# Redesigning a nanobody against a bacterial chemoreceptor zinc-binding domain-containing protein

The target was a bacterial chemoreceptor zinc-binding domain-containing protein: MTSINSSLEPEIQRLREVRHGFLRLHKALLDAERETYEQHFGKIQTNGDFFQLVISHEWFDWLRPMSQFIVQVDELLDDKDAIAASQIDDLIQQAKKLLKASEEGAPAEQRYDQAIQRSPDIAFMHAALLNSLK

The starting nanobody, numbered sequentially rather than by an antibody scheme, was: QVQLVESGGGLVQPGGSLRLSCAASGRSASSIGMNWVRQPPGKGLEWVSGISGDGSSKTYADSVEGRFTIIRDNDKKMVYLQMTSLKTEDTAVYYCAKGYLNEDYPVLDYEGQGTQVTVSS

Computed backbone of the complex, before any changes:
Amino acid sequence: MTSINSSLEPEIQRLREVRHGFLRLHKALLDAERETYEQHFGKIQTNGDFFQLVISHEWFDWLRPMSQFIVQVDELLDDKDAIAASQIDDLIQQAKKLLKASEEGAPAEQRYDQAIQRSPDIAFMHAALLNSLK
Amino acid sequence: QVQLVESGGGLVQPGGSLRLSCAASGRSASSIGMNWVRQPPGKGLEWVSGISGDGSSKTYADSVEGRFTIIRDNDKKMVYLQMTSLKTEDTAVYYCAKGYLNEDYPVLDYEGQGTQVTVSS
């Protein structure tokens, strides 16, 4: 989409790249959580059943803020005429909060840390996103 | 932010029809998919139907295919669920939710009080 404010175009492009990285990370995390869910609760029979669990089951609740972030970025970028630099900055800060992983942090940070430790692909995506946010 | 308000629920007999409405406000929603989810009594949320931002792609859960129709009017910022041939198992609180229709990327953001649909003799 064409930006009317060319002084913000680099920041908008950075946000697009961050959003793309979060889409990939979110899918990888869902796949990883599906595997651990199945270990605890039994096989998920269809992708439709998986989709229903993602929206309904507490096992996946910690990932919902990443889904919300992705939607919020798309809402902002849908109307470029009204984008303020502070709105981009706020979303970048939210992205940084979502990427906190810690053995000793909040429950979501612990779950994320465990996923990073279990998967080289997730660890790579995590590091790439952190670099894009510097 | 897009804020969502559901309405149009009520009590209806089996075989009857209802039309649910979801009013969206705030920034443009033309690029954001919209969905209906429901919560039957004593059960978890169940995805019902979704529609792409431009309305060109519609999807339905197997349990409602052929009976429910999702409709989008971006000029009025409204999404509807036209329900026909209602069954007692359609009884639930219905919510609308922002997000994408892609089952590989089930990215949903849902809030609101919902609207109650009761199908009873």

All structures and effects on binding were computed predictions, not measurements.

## Trial 1: Ile32Tyr

All told, the Ile32Tyr variant was predicted to bind more weakly than the starting design. Binder Ile32 had rested against target Asp74 and Glu75, whereas the variant could not be placed reliably on the target. The larger aromatic ring may have fitted poorly against this helix. Ile32 was kept.

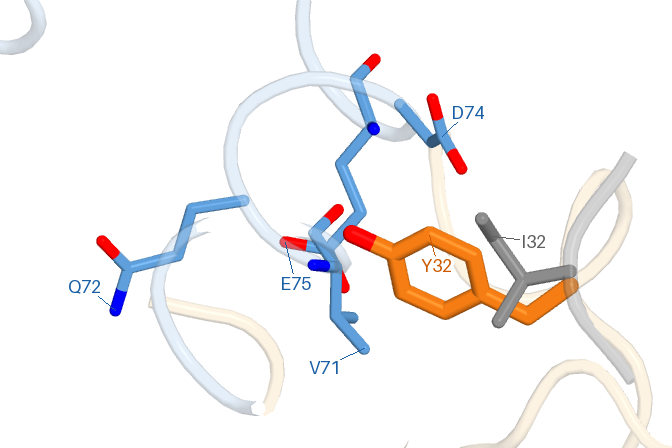
Ile32Tyr overlaid on the earlier pose near target Val71, Gln72, Asp74 and Glu75, with the old side chain gray, the new one orange and target residues blue. Each close-up shows one of several predicted models, with close polar atoms joined by dashes; some don't hold up in repeat predictions, and the text doesn't count them.

## Trial 2: Val107Ala

What Val107Ala did to predicted binding was leave it about as it was. Binder Val107 had packed against target Ser67 and Ile70. Alanine offers less nonpolar surface, but the variant's placement was uncertain, so contacts could not explain the tolerance. Valine stayed.

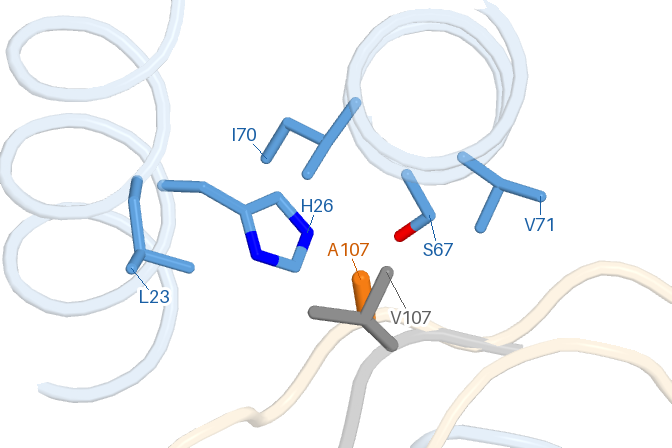
Val107Ala among target Leu23, His26, Ser67, Ile70 and Val71.

## Trial 3: Ser31Asn

Ser31Asn, when compared with the working design, produced roughly equivalent predicted binding. Binder Ser31 had lain against target Asp78 and hydrogen-bonded to it, while asparagine only grazed that residue. The bond apparently contributed little in this setting. The change was not adopted.

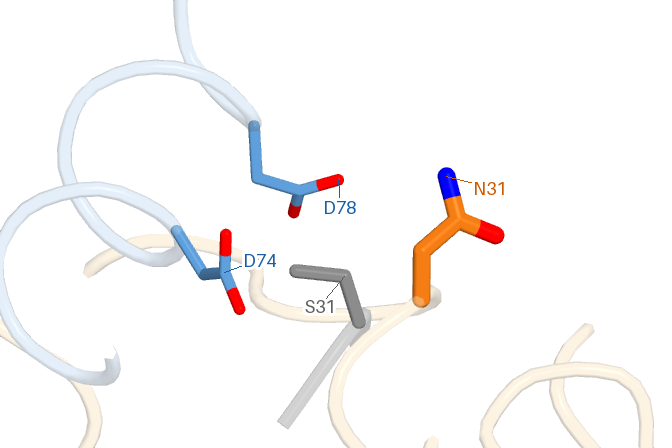
Ser31Asn beside target Asp74 and Asp78.

## Trial 4: Gly99Trp

Overall, the Gly99Trp variant was expected to bind more weakly. Binder Gly99 had just brushed target Val71, and with tryptophan no dependable arrangement of the complex emerged. There may have been too little room for an indole ring, and glycine was retained.

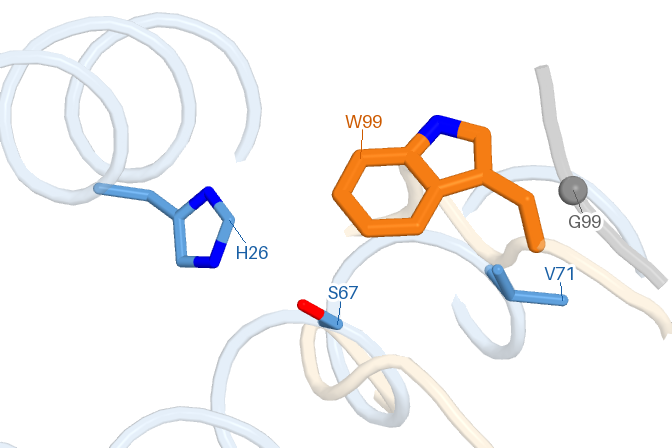
Gly99Trp overlaid on the earlier pose, with target His26, Ser67 and Val71.

## Trial 5: Gly99Glu

What Gly99Glu did to modelled binding was weaken it. The light contact with target Val71 again gave way to an uncertain pose. Since aromatic and acidic replacements both fared poorly, the position probably needed glycine's small size or backbone freedom. The starting sequence remained the working design.

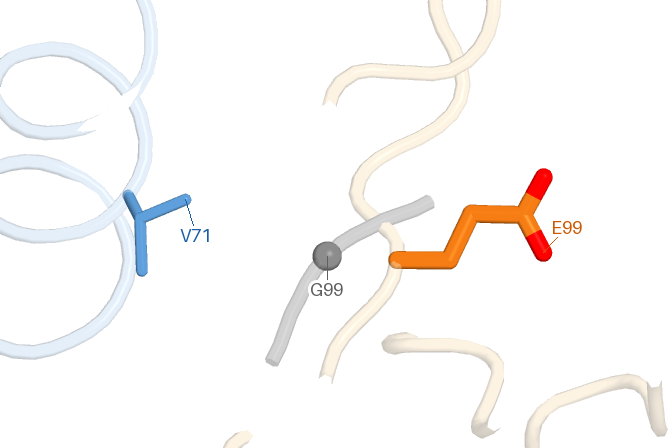
Gly99Glu next to target Val71.

## Trial 6: Glu103Asp

Glu103Asp in the binder, set against the working design, produced far tighter predicted binding. Glutamate had made no consistent contact, but aspartate formed a salt bridge with target Lys27. Binder Asn102 also gained packing against target Leu23, binder Pro106 met target Val54, and binder Leu108 formed a backbone hydrogen bond with target Ser67.

Aspartate carries the same charge on a side chain one methylene shorter, which suggested that a better-placed carboxylate helped seat the whole loop. This variant became the working design.

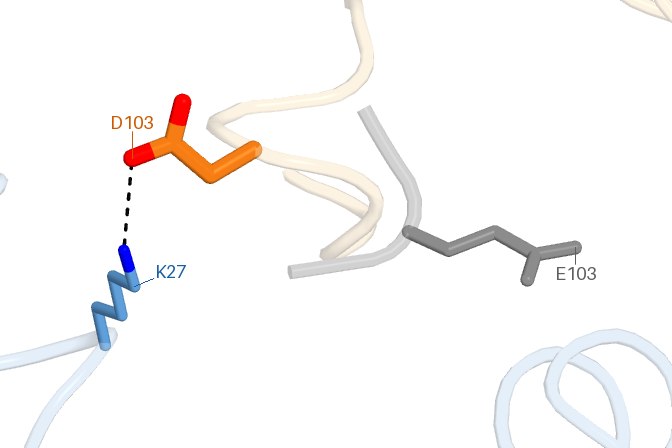
Glu103Asp and target Lys27, with the old binder overlaid on the new pose.

## Trial 7: Tyr100Glu

All told, the Tyr100Glu variant was computed to bind more weakly. Binder Tyr100 had hydrogen-bonded to target Arg19 and Asp74, whereas glutamate found no stable partner, perhaps being too short or repelled by Asp74. Binder Pro106 replaced Tyr105 against target Leu30, and the contacts of binder Asn102 with target Leu23 and binder Asp103 with target Lys27 were lost. Tyrosine stayed.

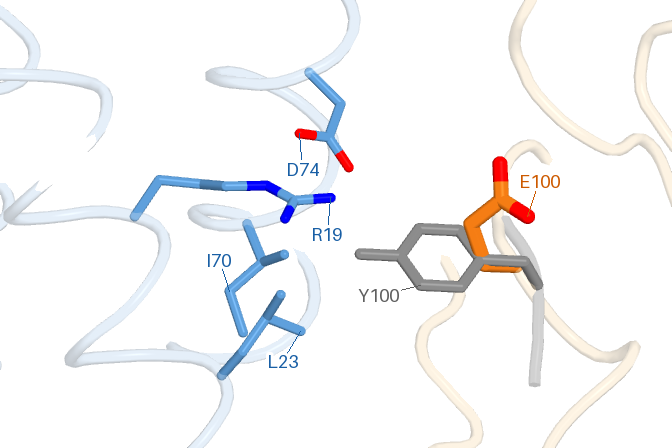
Tyr100Glu with target Arg19, Leu23, Ile70 and Asp74.

## Trial 8: Ile32Ser

What Ile32Ser did to predicted binding was weaken it greatly. In the working design, binder Ile32 lay against target Glu75; with serine, the complex could not be modelled with confidence. Together with the tyrosine result, this suggested a need for a medium-sized aliphatic group, which can cover the methylenes of even an acidic neighbor. The change was discarded.

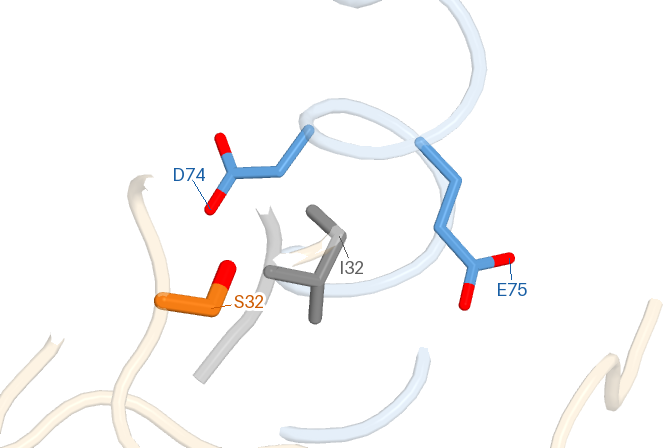
Ile32Ser beside target Asp74 and Glu75.

## Trial 9: Tyr110Leu

Tyr110Leu, when compared with the working design, produced tighter modelled binding. Binder Tyr110 had packed against target Arg64 and hydrogen-bonded to it, while leucine made only glancing contact with target Gln68. These contacts did not explain the gain. The working design now carried Glu103Asp + Tyr110Leu.

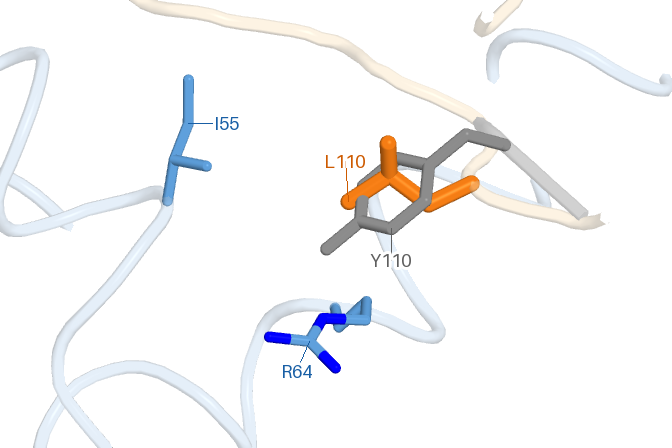
Tyr110Leu near target Ile55 and Arg64.

## Trial 10: Arg27Ile

Overall, the Arg27Ile variant was predicted to bind far more weakly. Binder Arg27 had rested on target Asp79 and formed salt bridges with it and Asp81. Isoleucine left the binder without a reliable placement, plausibly because a short, neutral side chain could not pair with this acidic patch. Arginine was kept.

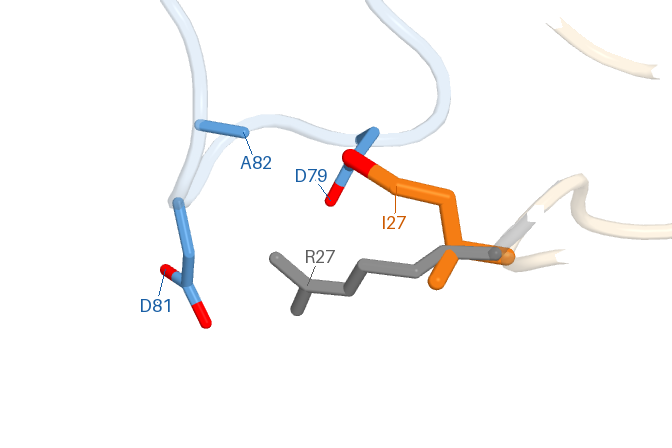
Arg27Ile with target Asp79, Asp81 and Ala82.

## Trial 11: Leu101Arg

What Leu101Arg did to computed binding was strengthen it. Both side chains packed against target Phe51, so the differences lay elsewhere. Binder Asp104 gained packing and a hydrogen bond with target Asn47, and binder Ile32 took over from Tyr100 in packing against target Asp74. Binder Arg27 lost its packing and salt bridge with target Asp79.

Arginine's long stem may have preserved the nonpolar contact while its charge helped organize the acidic binder loop. The change joined the working design.

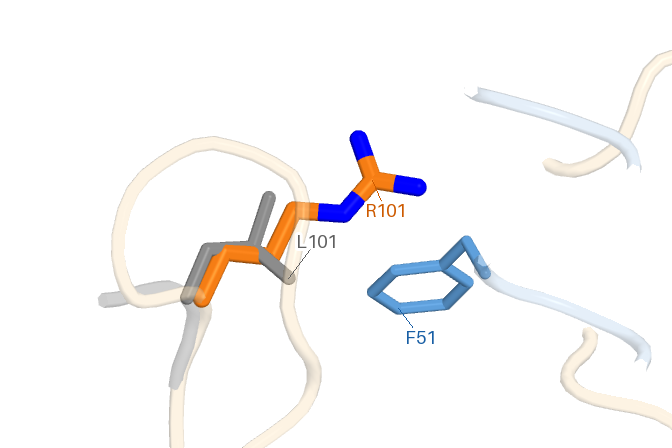
Leu101Arg against target Phe51.

## Trial 12: Val107Ala

Val107Ala, when compared with the updated working design, produced far looser predicted binding. Binder Val107 had still sat against target Ser67 and Ile70, and the alanine variant again lacked a trustworthy pose. The same change had been about neutral in trial 2, so the improved interface seemed to depend more on this packing. Valine was retained.

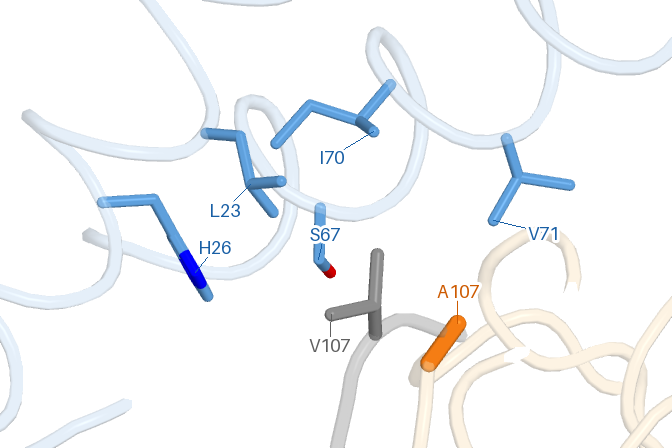
Val107Ala surrounded by target Leu23, His26, Ser67, Ile70 and Val71.

## Trial 13: Tyr105His

All told, the Tyr105His variant was expected to bind more weakly. Binder Tyr105 had packed against target Lys27, Leu30, Asp31 and Phe50 and hydrogen-bonded to Asp31. Histidine instead lay against target Leu23 and Lys27 and hydrogen-bonded to His26.

Binder Asp104 traded its hydrogen bond to target Asn47 for a salt bridge with target Lys27, coming close to the like-charged Asp31, and binder Pro106 lost contact with target Ile55. The smaller ring probably let the loop slip into a less favorable position. Tyrosine stayed.

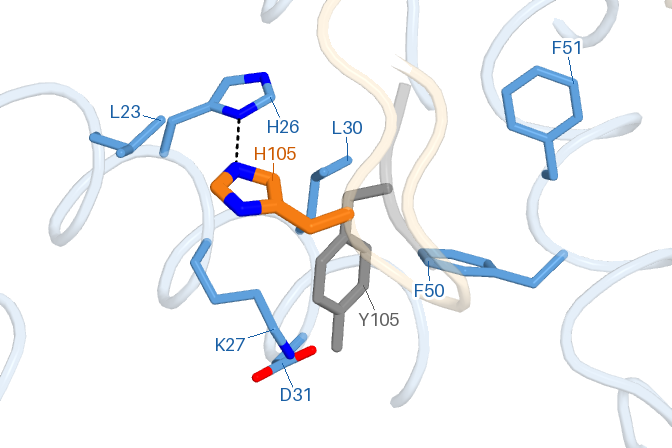
Tyr105His with target Leu23, His26, Lys27, Leu30, Asp31, Phe50 and Phe51.

## Trial 14: Asp104Glu

What Asp104Glu did to modelled binding was weaken it sharply. Binder Asp104 had packed and hydrogen-bonded with target Asn47, but glutamate held no lasting contact. Binder Tyr100 also lost its hydrogen bond to target Arg19, and binder Tyr105 lost its bond to target Asp31 and its packing against Phe50. Because charge was conserved, geometry was the likely cause. The change was dropped.

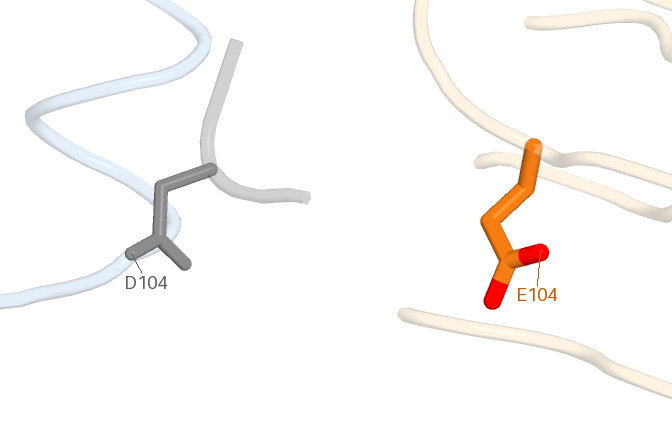
Asp104Glu with the old binder overlaid on the new pose and no target residue near enough to draw.

## Trial 15: Asp104Ser

Asp104Ser, set against the working design, produced far looser predicted binding. Serine gave up the contacts with target Asn47 and merely skimmed target Phe50 and Phe51. Binder Tyr105 again lost its hydrogen bond to target Asp31 and its packing against Phe50. Neither a longer acid nor a smaller polar group had served, suggesting that aspartate's particular fit to Asn47 also positioned the adjacent tyrosine. Aspartate was kept.

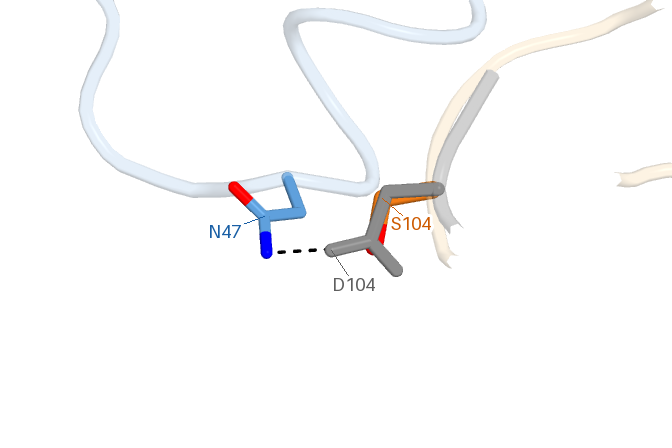
Asp104Ser near target Asn47.

## Trial 16: Val107His

Overall, the Val107His variant was computed to bind far more weakly. Valine's packing against target Ser67 and Ile70 gave way to a complex of doubtful geometry. Histidine is larger and more polar, and alanine smaller, so the site appeared to suit a compact, branched hydrophobic group. Valine remained.

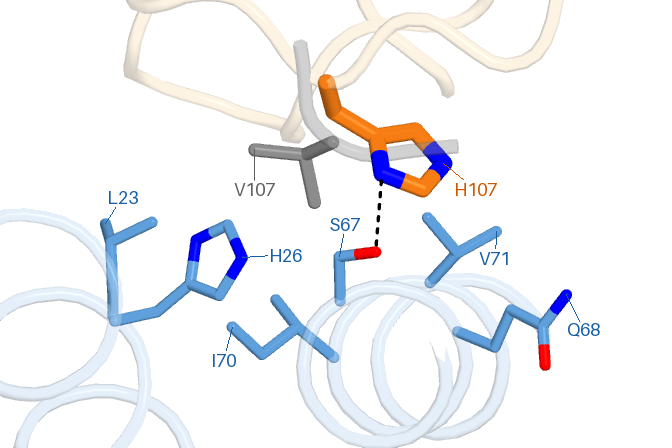
Val107His among target Leu23, His26, Ser67, Gln68, Ile70 and Val71.

## Leu101Arg + Glu103Asp + Tyr110Leu

The best design carried Leu101Arg + Glu103Asp + Tyr110Leu. It was predicted to bind far more strongly than the starting nanobody, and its interface was modelled with confidence.

Its sequence was: QVQLVESGGGLVQPGGSLRLSCAASGRSASSIGMNWVRQPPGKGLEWVSGISGDGSSKTYADSVEGRFTIIRDNDKKMVYLQMTSLKTEDTAVYYCAKGYRNDDYPVLDLEGQGTQVTVSS

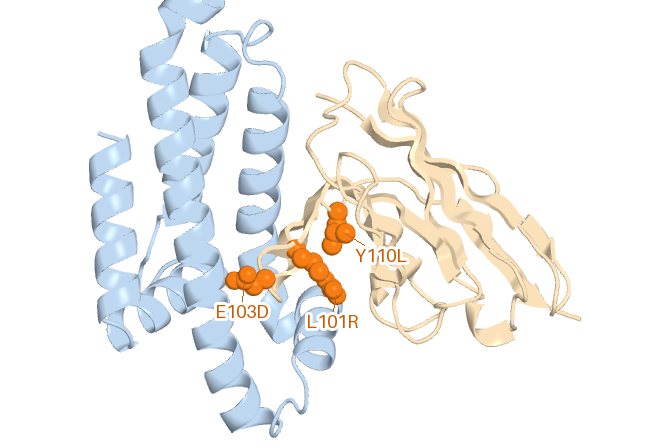
The whole final complex, with the target pale blue, the binder pale orange and the side chains of Leu101Arg + Glu103Asp + Tyr110Leu as orange spheres.

The predictions favored an interface carried largely by binder residues 100 to 109, with precisely sized polar groups. Asp103 paired with target Lys27, and Asp104 with target Asn47. Tyrosines supplied reach and hydrogen bonds, Tyr100 to target Arg19 and Asp74, and Tyr105 to target Asp31 while covering Leu30 and Phe50. For packing, the models preferred arginine at 101 against target Phe51 and valine at 107 against target Ser67 and Ile70. Binder Trp47, Pro106 and Leu108 covered the nonpolar patch around target Ile55, although they were never varied.

Along the acidic stretch beginning at target Asp74, the predictions favored aliphatic Ile32 and long, basic Arg27 in the binder, the latter ending up hydrogen-bonded to the target backbone at Leu76 and Asp79. Binder position 31 tolerated asparagine in the starting design, and leucine was preferred to tyrosine at 110 for no evident reason.

The changes to avoid, by these predictions, were adding a large side chain at binder position 99, replacing either tyrosine at 100 or 105 with a shorter polar residue, making position 27 hydrophobic, and altering the size of residues 32, 104 or 107. Matching charge alone was not enough: at both 103 and 104, aspartate was strongly favored over glutamate.